A helical minibinder against a YkuD domain-containing protein

The target, a YkuD domain-containing protein from Pseudomonadota: MIGRFWRRALAVGLVALATTSQGAAQSAPTATPAPASTPARFGTQTVSDDARATADWVATSHDNQSLPFLVIDKVNAVVFAFDGSGGLRGTAPALLGMAHGDASVPGIGQRKLATILPAERTTPAGRFKASLGHDFEQDILWIDYDAALSLHRVIVGRRVDNRAGRLASPTPSDNRISYGCVNVPPGFYDGVVKPLFTGTVGIVYILPETKPLRSVFAIPTGAAN

The starting binder, 81 residues in three helices: SKVDLGEVLIMLTHQGKMLIKELKKEGYSKENAKAVRSRLNHLDIMRDQEMDLDEIGVTEKEMLEMIDEIIDKLIEEFIKN

Predicted complex (target, then binder):
Amino acid sequence: MIGRFWRRALAVGLVALATTSQGAAQSAPTATPAPASTPARFGTQTVSDDARATADWVATSHDNQSLPFLVIDKVNAVVFAFDGSGGLRGTAPALLGMAHGDASVPGIGQRKLATILPAERTTPAGRFKASLGHDFEQDILWIDYDAALSLHRVIVGRRVDNRAGRLASPTPSDNRISYGCVNVPPGFYDGVVKPLFTGTVGIVYILPETKPLRSVFAIPTGAAN
Amino acid sequence: SKVDLGEVLIMLTHQGKMLIKELKKEGYSKENAKAVRSRLNHLDIMRDQEMDLDEIGVTEKEMLEMIDEIIDKLIEEFIKN
Repeated sequence: MIGRFWRRALAVGLVALATTSQGAAQSAPTATPAPASTPARFGTQTVSDDARATADWVATSHDNQSLPFLVIDKVNAVVFAFDGSGGLRGTAPALLGMAHGDASVPGIGQRKLATILPAERTTPAGRFKASLGHDFEQDILWIDYDAALSLHRVIVGRRVDNRAGRLASPTPSDNRISYGCVNVPPGFYDGVVKPLFTGTVGIVYILPETKPLRSVFAIPTGAAN
Repeated sequence: SKVDLGEVLIMLTHQGKMLIKELKKEGYSKENAKAVRSRLNHLDIMRDQEMDLDEIGVTEKEMLEMIDEIIDKLIEEFIKN
């Protein structure tokens, strides 16, 4: 009986699909090598002004240093994944921290879990060096080890949480449920995130939602506002 | 079938001990106790998402308090080791 919960976790961690990511994610355009100064390529994808400005700045300034990168738009609860040249490899909805906010409480990763208030369960804004790892048996993308912050596959949990339904919701406020980690569709993780970050570190840019974009990232005035 | 709370707590303790064993192989020592706690916290956040609390018969708050007690004991043992 106890092993039922752990067998589900193990089975999820062992299943790898070699197919294209067709979950909630849209297919990325075919990657074409871009010149070093080219803005990020979104094709016909609908993108917020802040996400576009950030991705364009990353690609043209080379802030990512040719590493793969993610742009996480908290306002719209969406993740954009790019190769090192700024080519879009995929996009997906995401689940985010329950609280609106752009800072982590200092020491949050070492807090007793029962003491972490709903208002403290933020997905912080910033630039993070990220790498693939595992939490024990599940492979994940570590964003901030000290804050216990990662990007990982949605895991079916309590029925009251309804995480699969929240990912499918057109309403971004329904996507605010986690302690701060970024949850993505399994197809997007396996088909886009994992291949991009395999064998390399990368950069995760989490956009602010309570303060100006340019207070977090050094994007020149005159970029998309 | 019902899930016994005592069996769940034993399993959570076992998983925490296995993670600590793995971290020791990676070079973690008592000087890394904060980092070990962060890893245990992350593991339990993942496990909480997988639990059906209705089958266990506890509230979320009750479960988190018991998990915190397990983590506290594991960290105490790790530091004393």

The site was a mostly apolar patch of target residues, including Leu113, Ile140, Trp142, Ile155 and Tyr179, interspersed with polar Asp135 and Ser150 and bordered by basic Lys112, Arg158 and Arg163. The binder's second helix lay across it, with the first helix beside target Phe136 and the third beside target Lys112 to Ala114. All structures and binding outcomes here came from prediction, and none was measured. Each round mutated the parent sequence, meaning the best design so far, and was compared with it.

Round 1 combined L12N, E22D, D44M and Q49R. Binder Gln49 had hydrogen-bonded to target Arg163, Glu22 and Asp44 only grazed the target, and Leu12 made no lasting contact. The set was computed to be strongly unfavorable, and no reliable placement emerged. An arginine facing target Arg163 could have been repelled, though any of the four might have contributed.

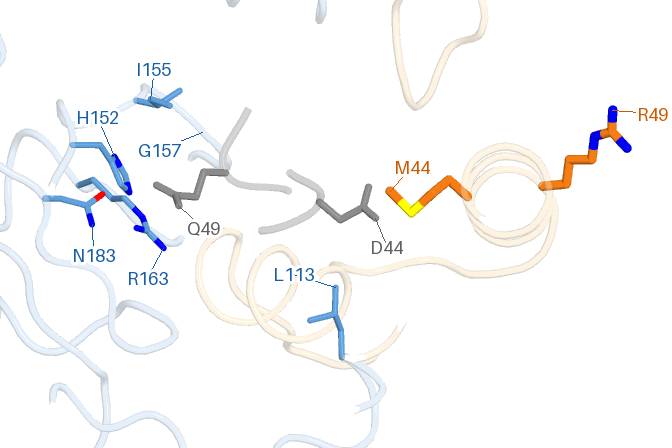
Q49R and D44M overlaid on the parent's pose near target Leu113, Ile155 and Arg163, with old side chains gray, new ones orange and target residues blue. Here and below, any dashes link polar atoms that lie close in one sampled model; the text goes by what most predictions agree on, which may be fewer bonds.

Round 2 brought R39K, D48M, Q49K and E50D. Binder Arg39 had rested on target Trp142 and Tyr145 and hydrogen-bonded to Tyr145 and the His134 backbone. Asp48 brushed target Arg158, Gln49 met Arg163, and Glu50 lay against Ile155. The computed effect was very unfavorable, with no convincing complex. Lysine lacks arginine's flat, hydrogen-bonding guanidinium, and the set also added positive charge near target arginines; either may have hurt.

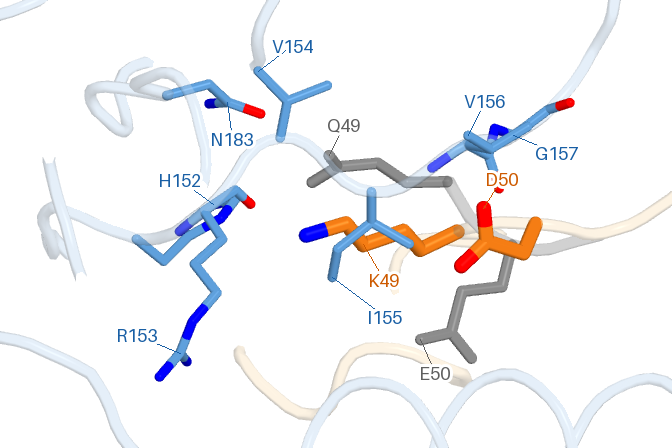
E50D and Q49K overlaid near target His152, Ile155 and Gly157.

In round 3 the mutations were R47K, E50D and D72G. Binder Arg47 had no regular partner, Glu50 touched target Ile155, and Asp72 formed a salt bridge with target Lys112. This was computed to be highly unfavorable, leaving the binding mode uncertain. Glycine removed an ion pair and probably weakened the third helix, while the shorter Asp50 may have lost reach.

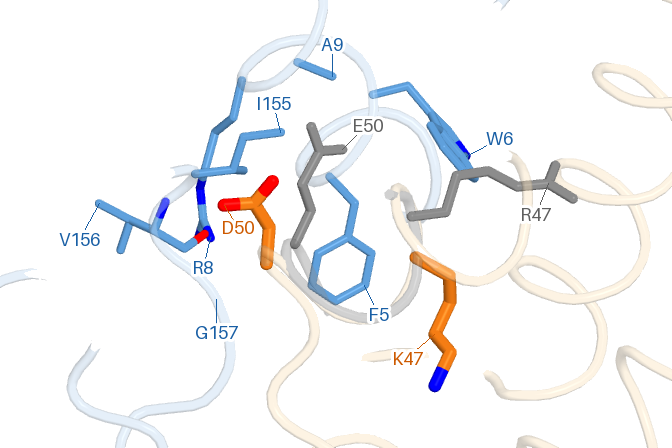
E50D and R47K overlaid near target Trp6, Ile155 and Val156.

Round 4 introduced Y28H, L43P and I67P, where the old residues had only skimmed the target, at Tyr145, Asp135 and Phe136, and Leu113, respectively. The outcome was computed to be severely unfavorable, and the binder could not be placed with confidence. Proline cannot donate a backbone hydrogen bond, so putting one in each of two helices likely damaged the fold.

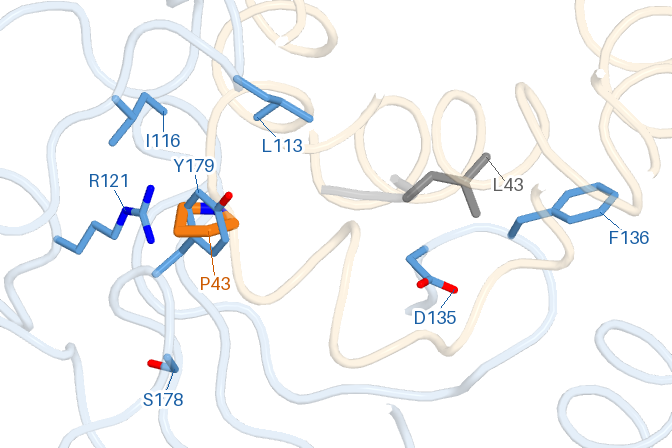
L43P overlaid near target Asp135 and Phe136.

Round 5 tested E26G, Y28I, R37W and H42L. Binder Glu26 and Tyr28 were peripheral, and Arg37 bonded to the backbone of target Gln110. His42 sat among target Asp135, Trp142 and Ala148 and hydrogen-bonded to Ser150. Together these were computed to be very unfavorable, with no dependable pose. Leucine could not have satisfied the polar groups around His42, a plausible cause that this set did not isolate.

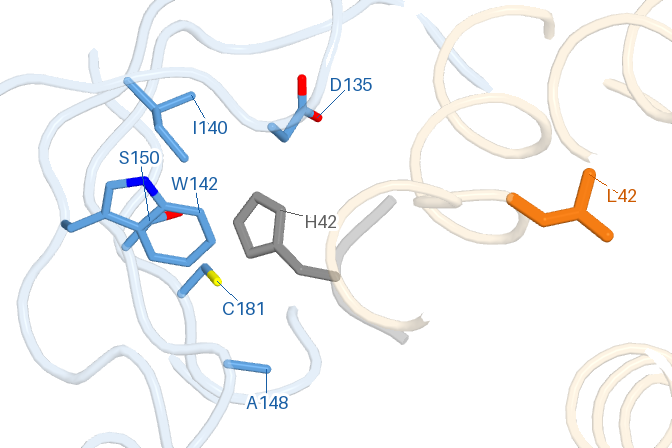
H42L overlaid among target Asp135, Trp142, Ala148 and Ser150.

Round 6 made R37T, D48N, L53E and E65D. Binder Arg37 had engaged target Gln110 and Leu53 leaned on Arg158, while Asp48 and Glu65 were marginally near Arg158 and Ala114. Prediction rated the variant strongly unfavorable and found no clear docking mode. Threonine was probably too short to replace Arg37, and threonine, asparagine and aspartate are all rather poor helix formers.

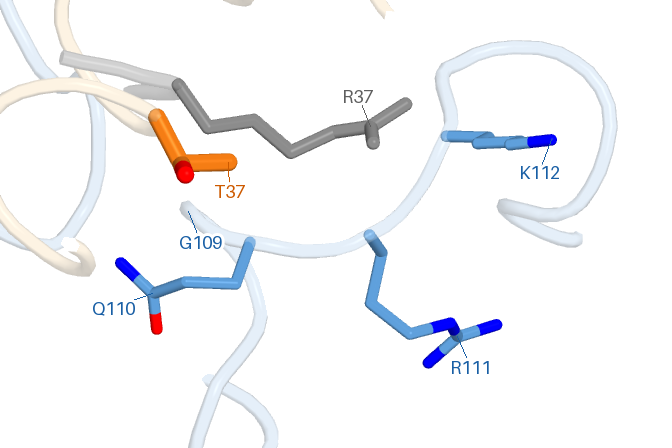
R37T beside target Gly109, Gln110 and Arg111.

Round 7 joined S38R, M46R and D68Y. Binder Ser38 had hydrogen-bonded to the backbone of target Tyr145, Asp146 and Ala148. Met46 nestled among target Asp135, Gln138, Ile140, His152 and Ile155, and Asp68 bonded to the backbone of Leu113 and Ala114. The combination was computed to be heavily unfavorable. The binder adopted another pose, in which none of the new residues held a contact. Presumably the original site could not accommodate such long or bulky replacements.

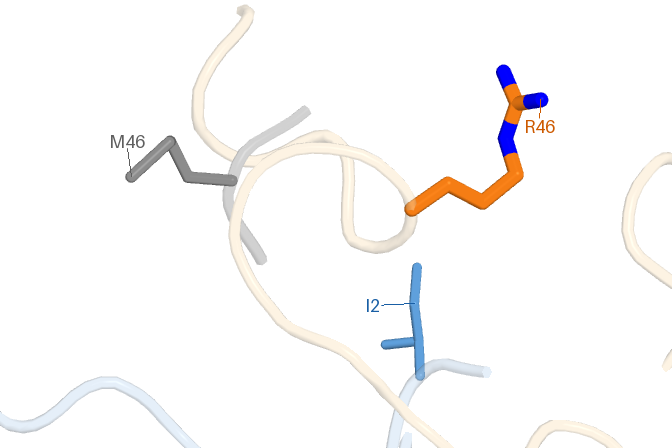
M46R near target Ile2, with the parent overlaid on the variant's pose.

Round 8 was Q49E alone, replacing the glutamine that bonded to target Arg163. It was computed to be strongly unfavorable. The binder shifted, and Glu49 met target Gln138 and Ile155 instead of pairing with the arginine, while binder Gln15 and Met18 left target Phe136. An apparently complementary charge was evidently not enough to hold the pose in this background.

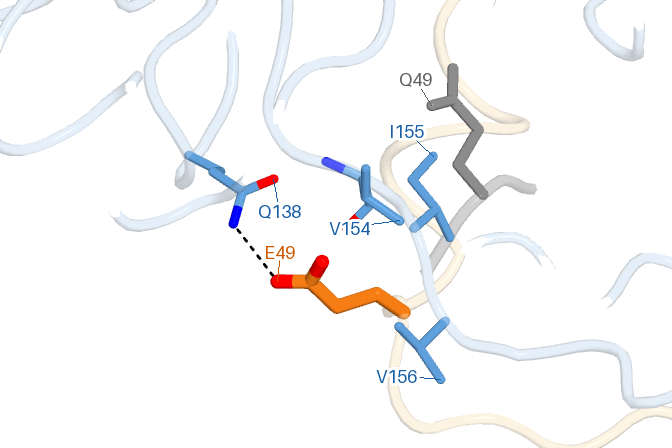
Q49E near target Gln138 and Ile155, with the parent overlaid on the variant's pose.

Round 9 comprised E22Q, L53W and E65L. Binder Glu22 had lightly touched target His134 and Phe136, Leu53 lay on Arg158, and Glu65 grazed Ala114. The computed result was unfavorable. Trp53 still met Arg158 and Leu65 settled against Ala114, but Gln22 had no lasting partner and the pose moved. Binder Arg39 gained a salt bridge to target Asp135 but lost its His134 bond, and Met46 and Gln49 lost their links to Ile155 and Arg163. Extra bulk at the rim may have disturbed the center.

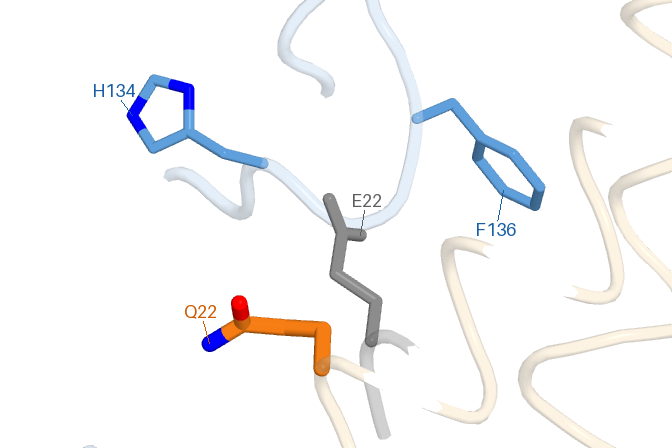
E22Q beside target His134 and Phe136.

Round 10 applied R39K, M46D and E50D to residues that had contacted target Trp142 and Tyr145, the Ile140 pocket, and Ile155, respectively. These were computed to be highly unfavorable, and no trustworthy complex formed. Aspartate at 46 would have put a charge beside apolar side chains and target Asp135, although the other two mutations had also appeared in unfavorable sets.

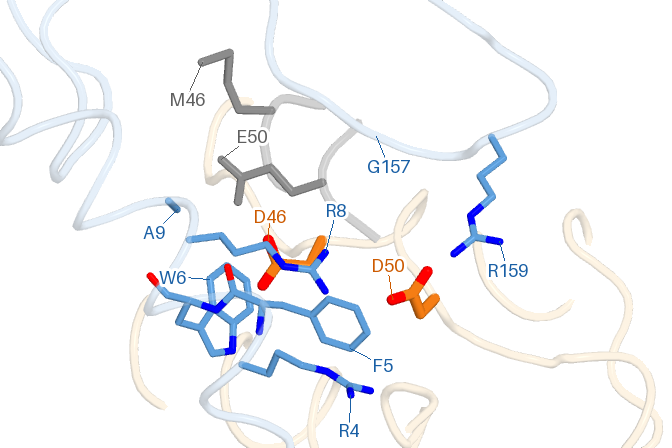
M46D and E50D overlaid near target Trp6, Gly157 and Arg159.

Round 11 combined Q15D, L43A and Q49E. Binder Gln15 had rested on target Phe136, Leu43 skimmed Asp135 and Phe136, and Gln49 bonded to Arg163. The trio was computed to be favorable and became the parent sequence. Asp15 stayed on Phe136, the Ala43 backbone hydrogen-bonded to Asp135, and Glu49 lay against Tyr179 and formed a salt bridge with Arg163. Since Q49E alone had been unfavorable, one or both companions mattered. Perhaps the smaller Ala43 let the helix sit closer.

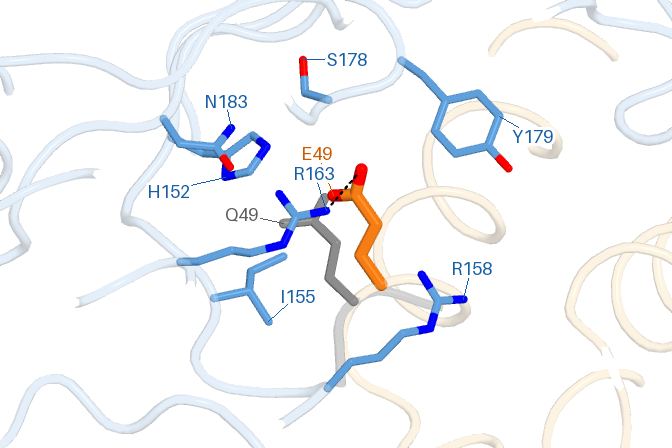
Q49E among target Ile155, Arg158, Arg163 and Tyr179.

Round 12 tried E49L, replacing the glutamate now paired with target Arg163. This single mutation was computed to be sharply unfavorable. Leu49 found no stable contact, and the binder also lost the Asp48 salt bridge to target Arg158, the Met46 contact with Ile155 and the Ser38 bond to Ala148. A bulky, branched hydrocarbon probably fitted poorly in this arginine-lined corner.

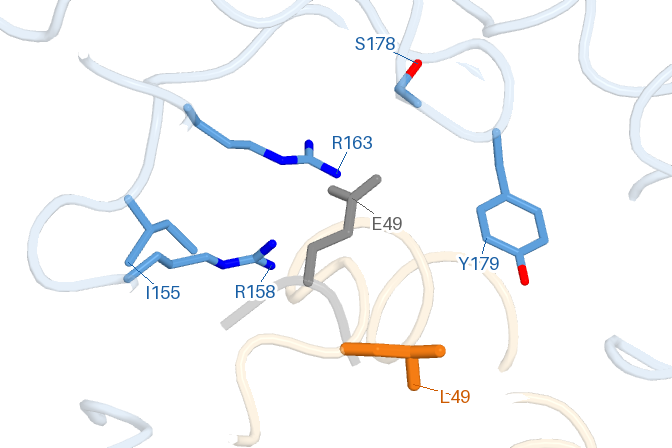
E49L near target Ile155, Arg158, Arg163 and Tyr179.

Round 13 made R47I, at a residue only glancing off target Phe136. The computed effect was unfavorable. Ile47 contacted Trp6 near the target's N-terminus, and the pose shifted. Binder Leu12 and Ala43 gained contact with Phe136, but Asp68 let go of target Leu113 and Ala114. The new hydrophobic contacts seemed not to compensate for loosening the third helix.

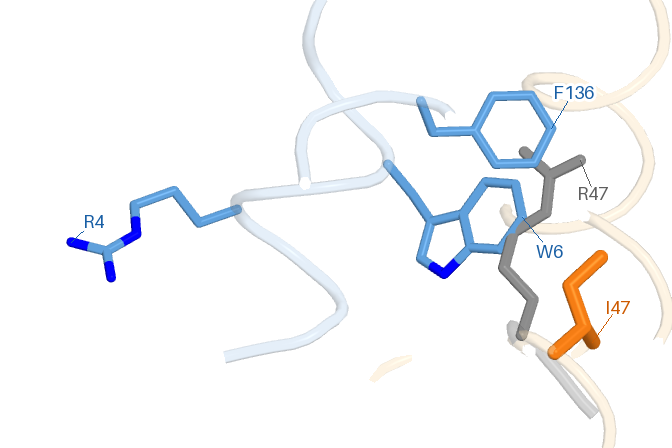
R47I near target Arg4, Trp6 and Phe136.

Round 14 was I20V, at a first-helix residue with no sustained target contact. It was computed to be favorable and was carried forward. Val20 also stayed off the target, but binder Asp52 and Glu55 gained salt bridges to target Arg159, while Ser38 lost its bonds to Asp146 and Ala148. The effect was presumably indirect, perhaps through helix packing; the local contacts did not explain it.

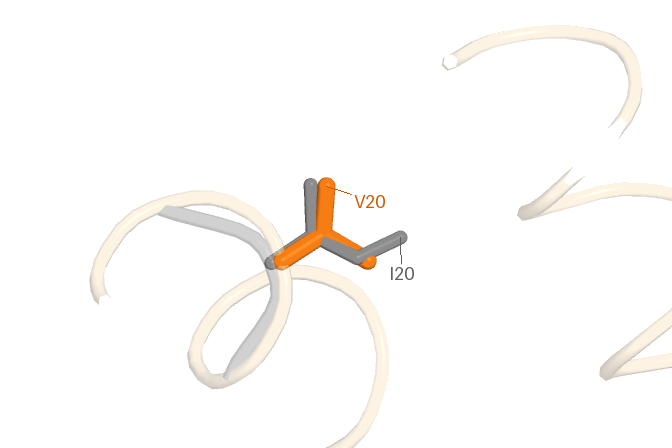
I20V, with no target residue close enough to draw.

Round 15 introduced K25E, D44N, E49A and K61Q. Binder Lys25 was clear of the target, and Asp44 and Lys61 brushed Leu113 and Ala114. Glu49 paired with target Arg163 and bonded to the Tyr179 backbone. The set was computed to be favorable and was kept. Ala49 touched target Ile155 and made a main-chain hydrogen bond with Arg158, Gln61 bonded to the Ala114 backbone, and binder Glu22 engaged His134. Glu25 and Asn44 gained no contacts. The Arg163 salt bridge was therefore dispensable here, and alanine may have allowed a closer approach than leucine, though no mutation could be credited alone.

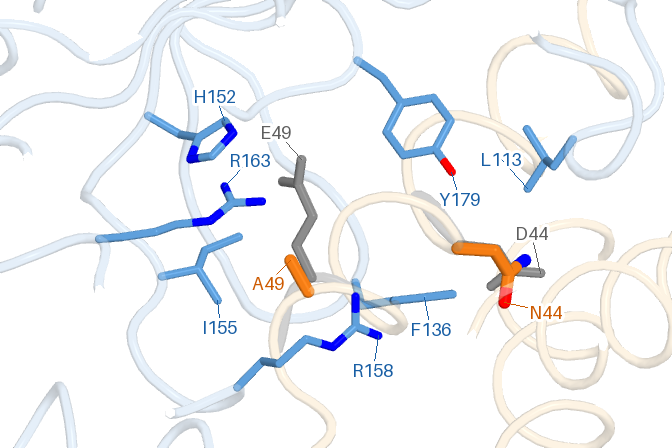
E49A and D44N near target Leu113, Ile155, Arg158 and Arg163.

That variant was the best overall, computed to be far more favorable than the start, with a confidently predicted interface. It carried Q15D, I20V, K25E, L43A, D44N, Q49A and K61Q: SKVDLGEVLIMLTHDGKMLVKELKEEGYSKENAKAVRSRLNHANIMRDAEMDLDEIGVTEQEMLEMIDEIIDKLIEEFIKN

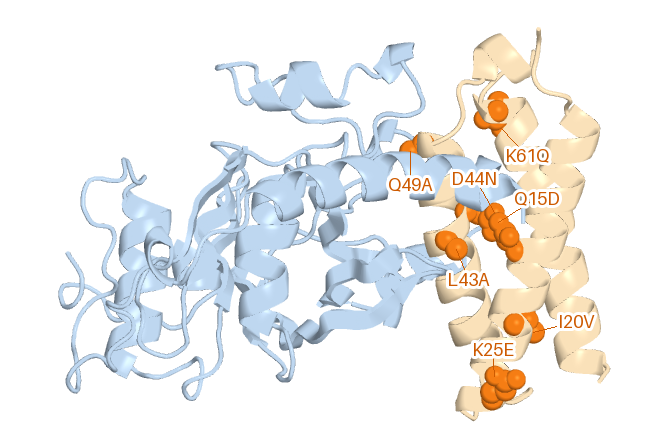
The whole final complex, with the target pale blue, the binder pale orange and side chains differing from the start as orange spheres.

The predictions favored keeping the second helix's core: Arg39 on target Trp142 and Tyr145, polar His42 bonded to Asp135 and Ser150, and hydrophobic Ile45 on Leu113 and Tyr179 and Met46 on Ile140 and Ile155. Small Ser38 and polar Asn41 bonded to target backbone. This rested on persistent contacts and grouped mutations, since none of these positions was tested alone.

Around that core, the predictions favored acidic residues facing the target's basic rim: Asp48 and Glu60 for Arg158, Asp52 and Glu55 for Arg159, and Asp72 for Lys112. Leu64 and Asp68 held the third helix against target Leu113 and Ala114. The best design had alanine at 43 and 49, where the binder's backbone bonded to the target, and valine at 20; glutamate at 49 depended on context. The predictions argued against leucine at 49 and isoleucine at 47 and, less directly, against helical prolines, charge at 46, basic residues at 49 and shortening Glu50.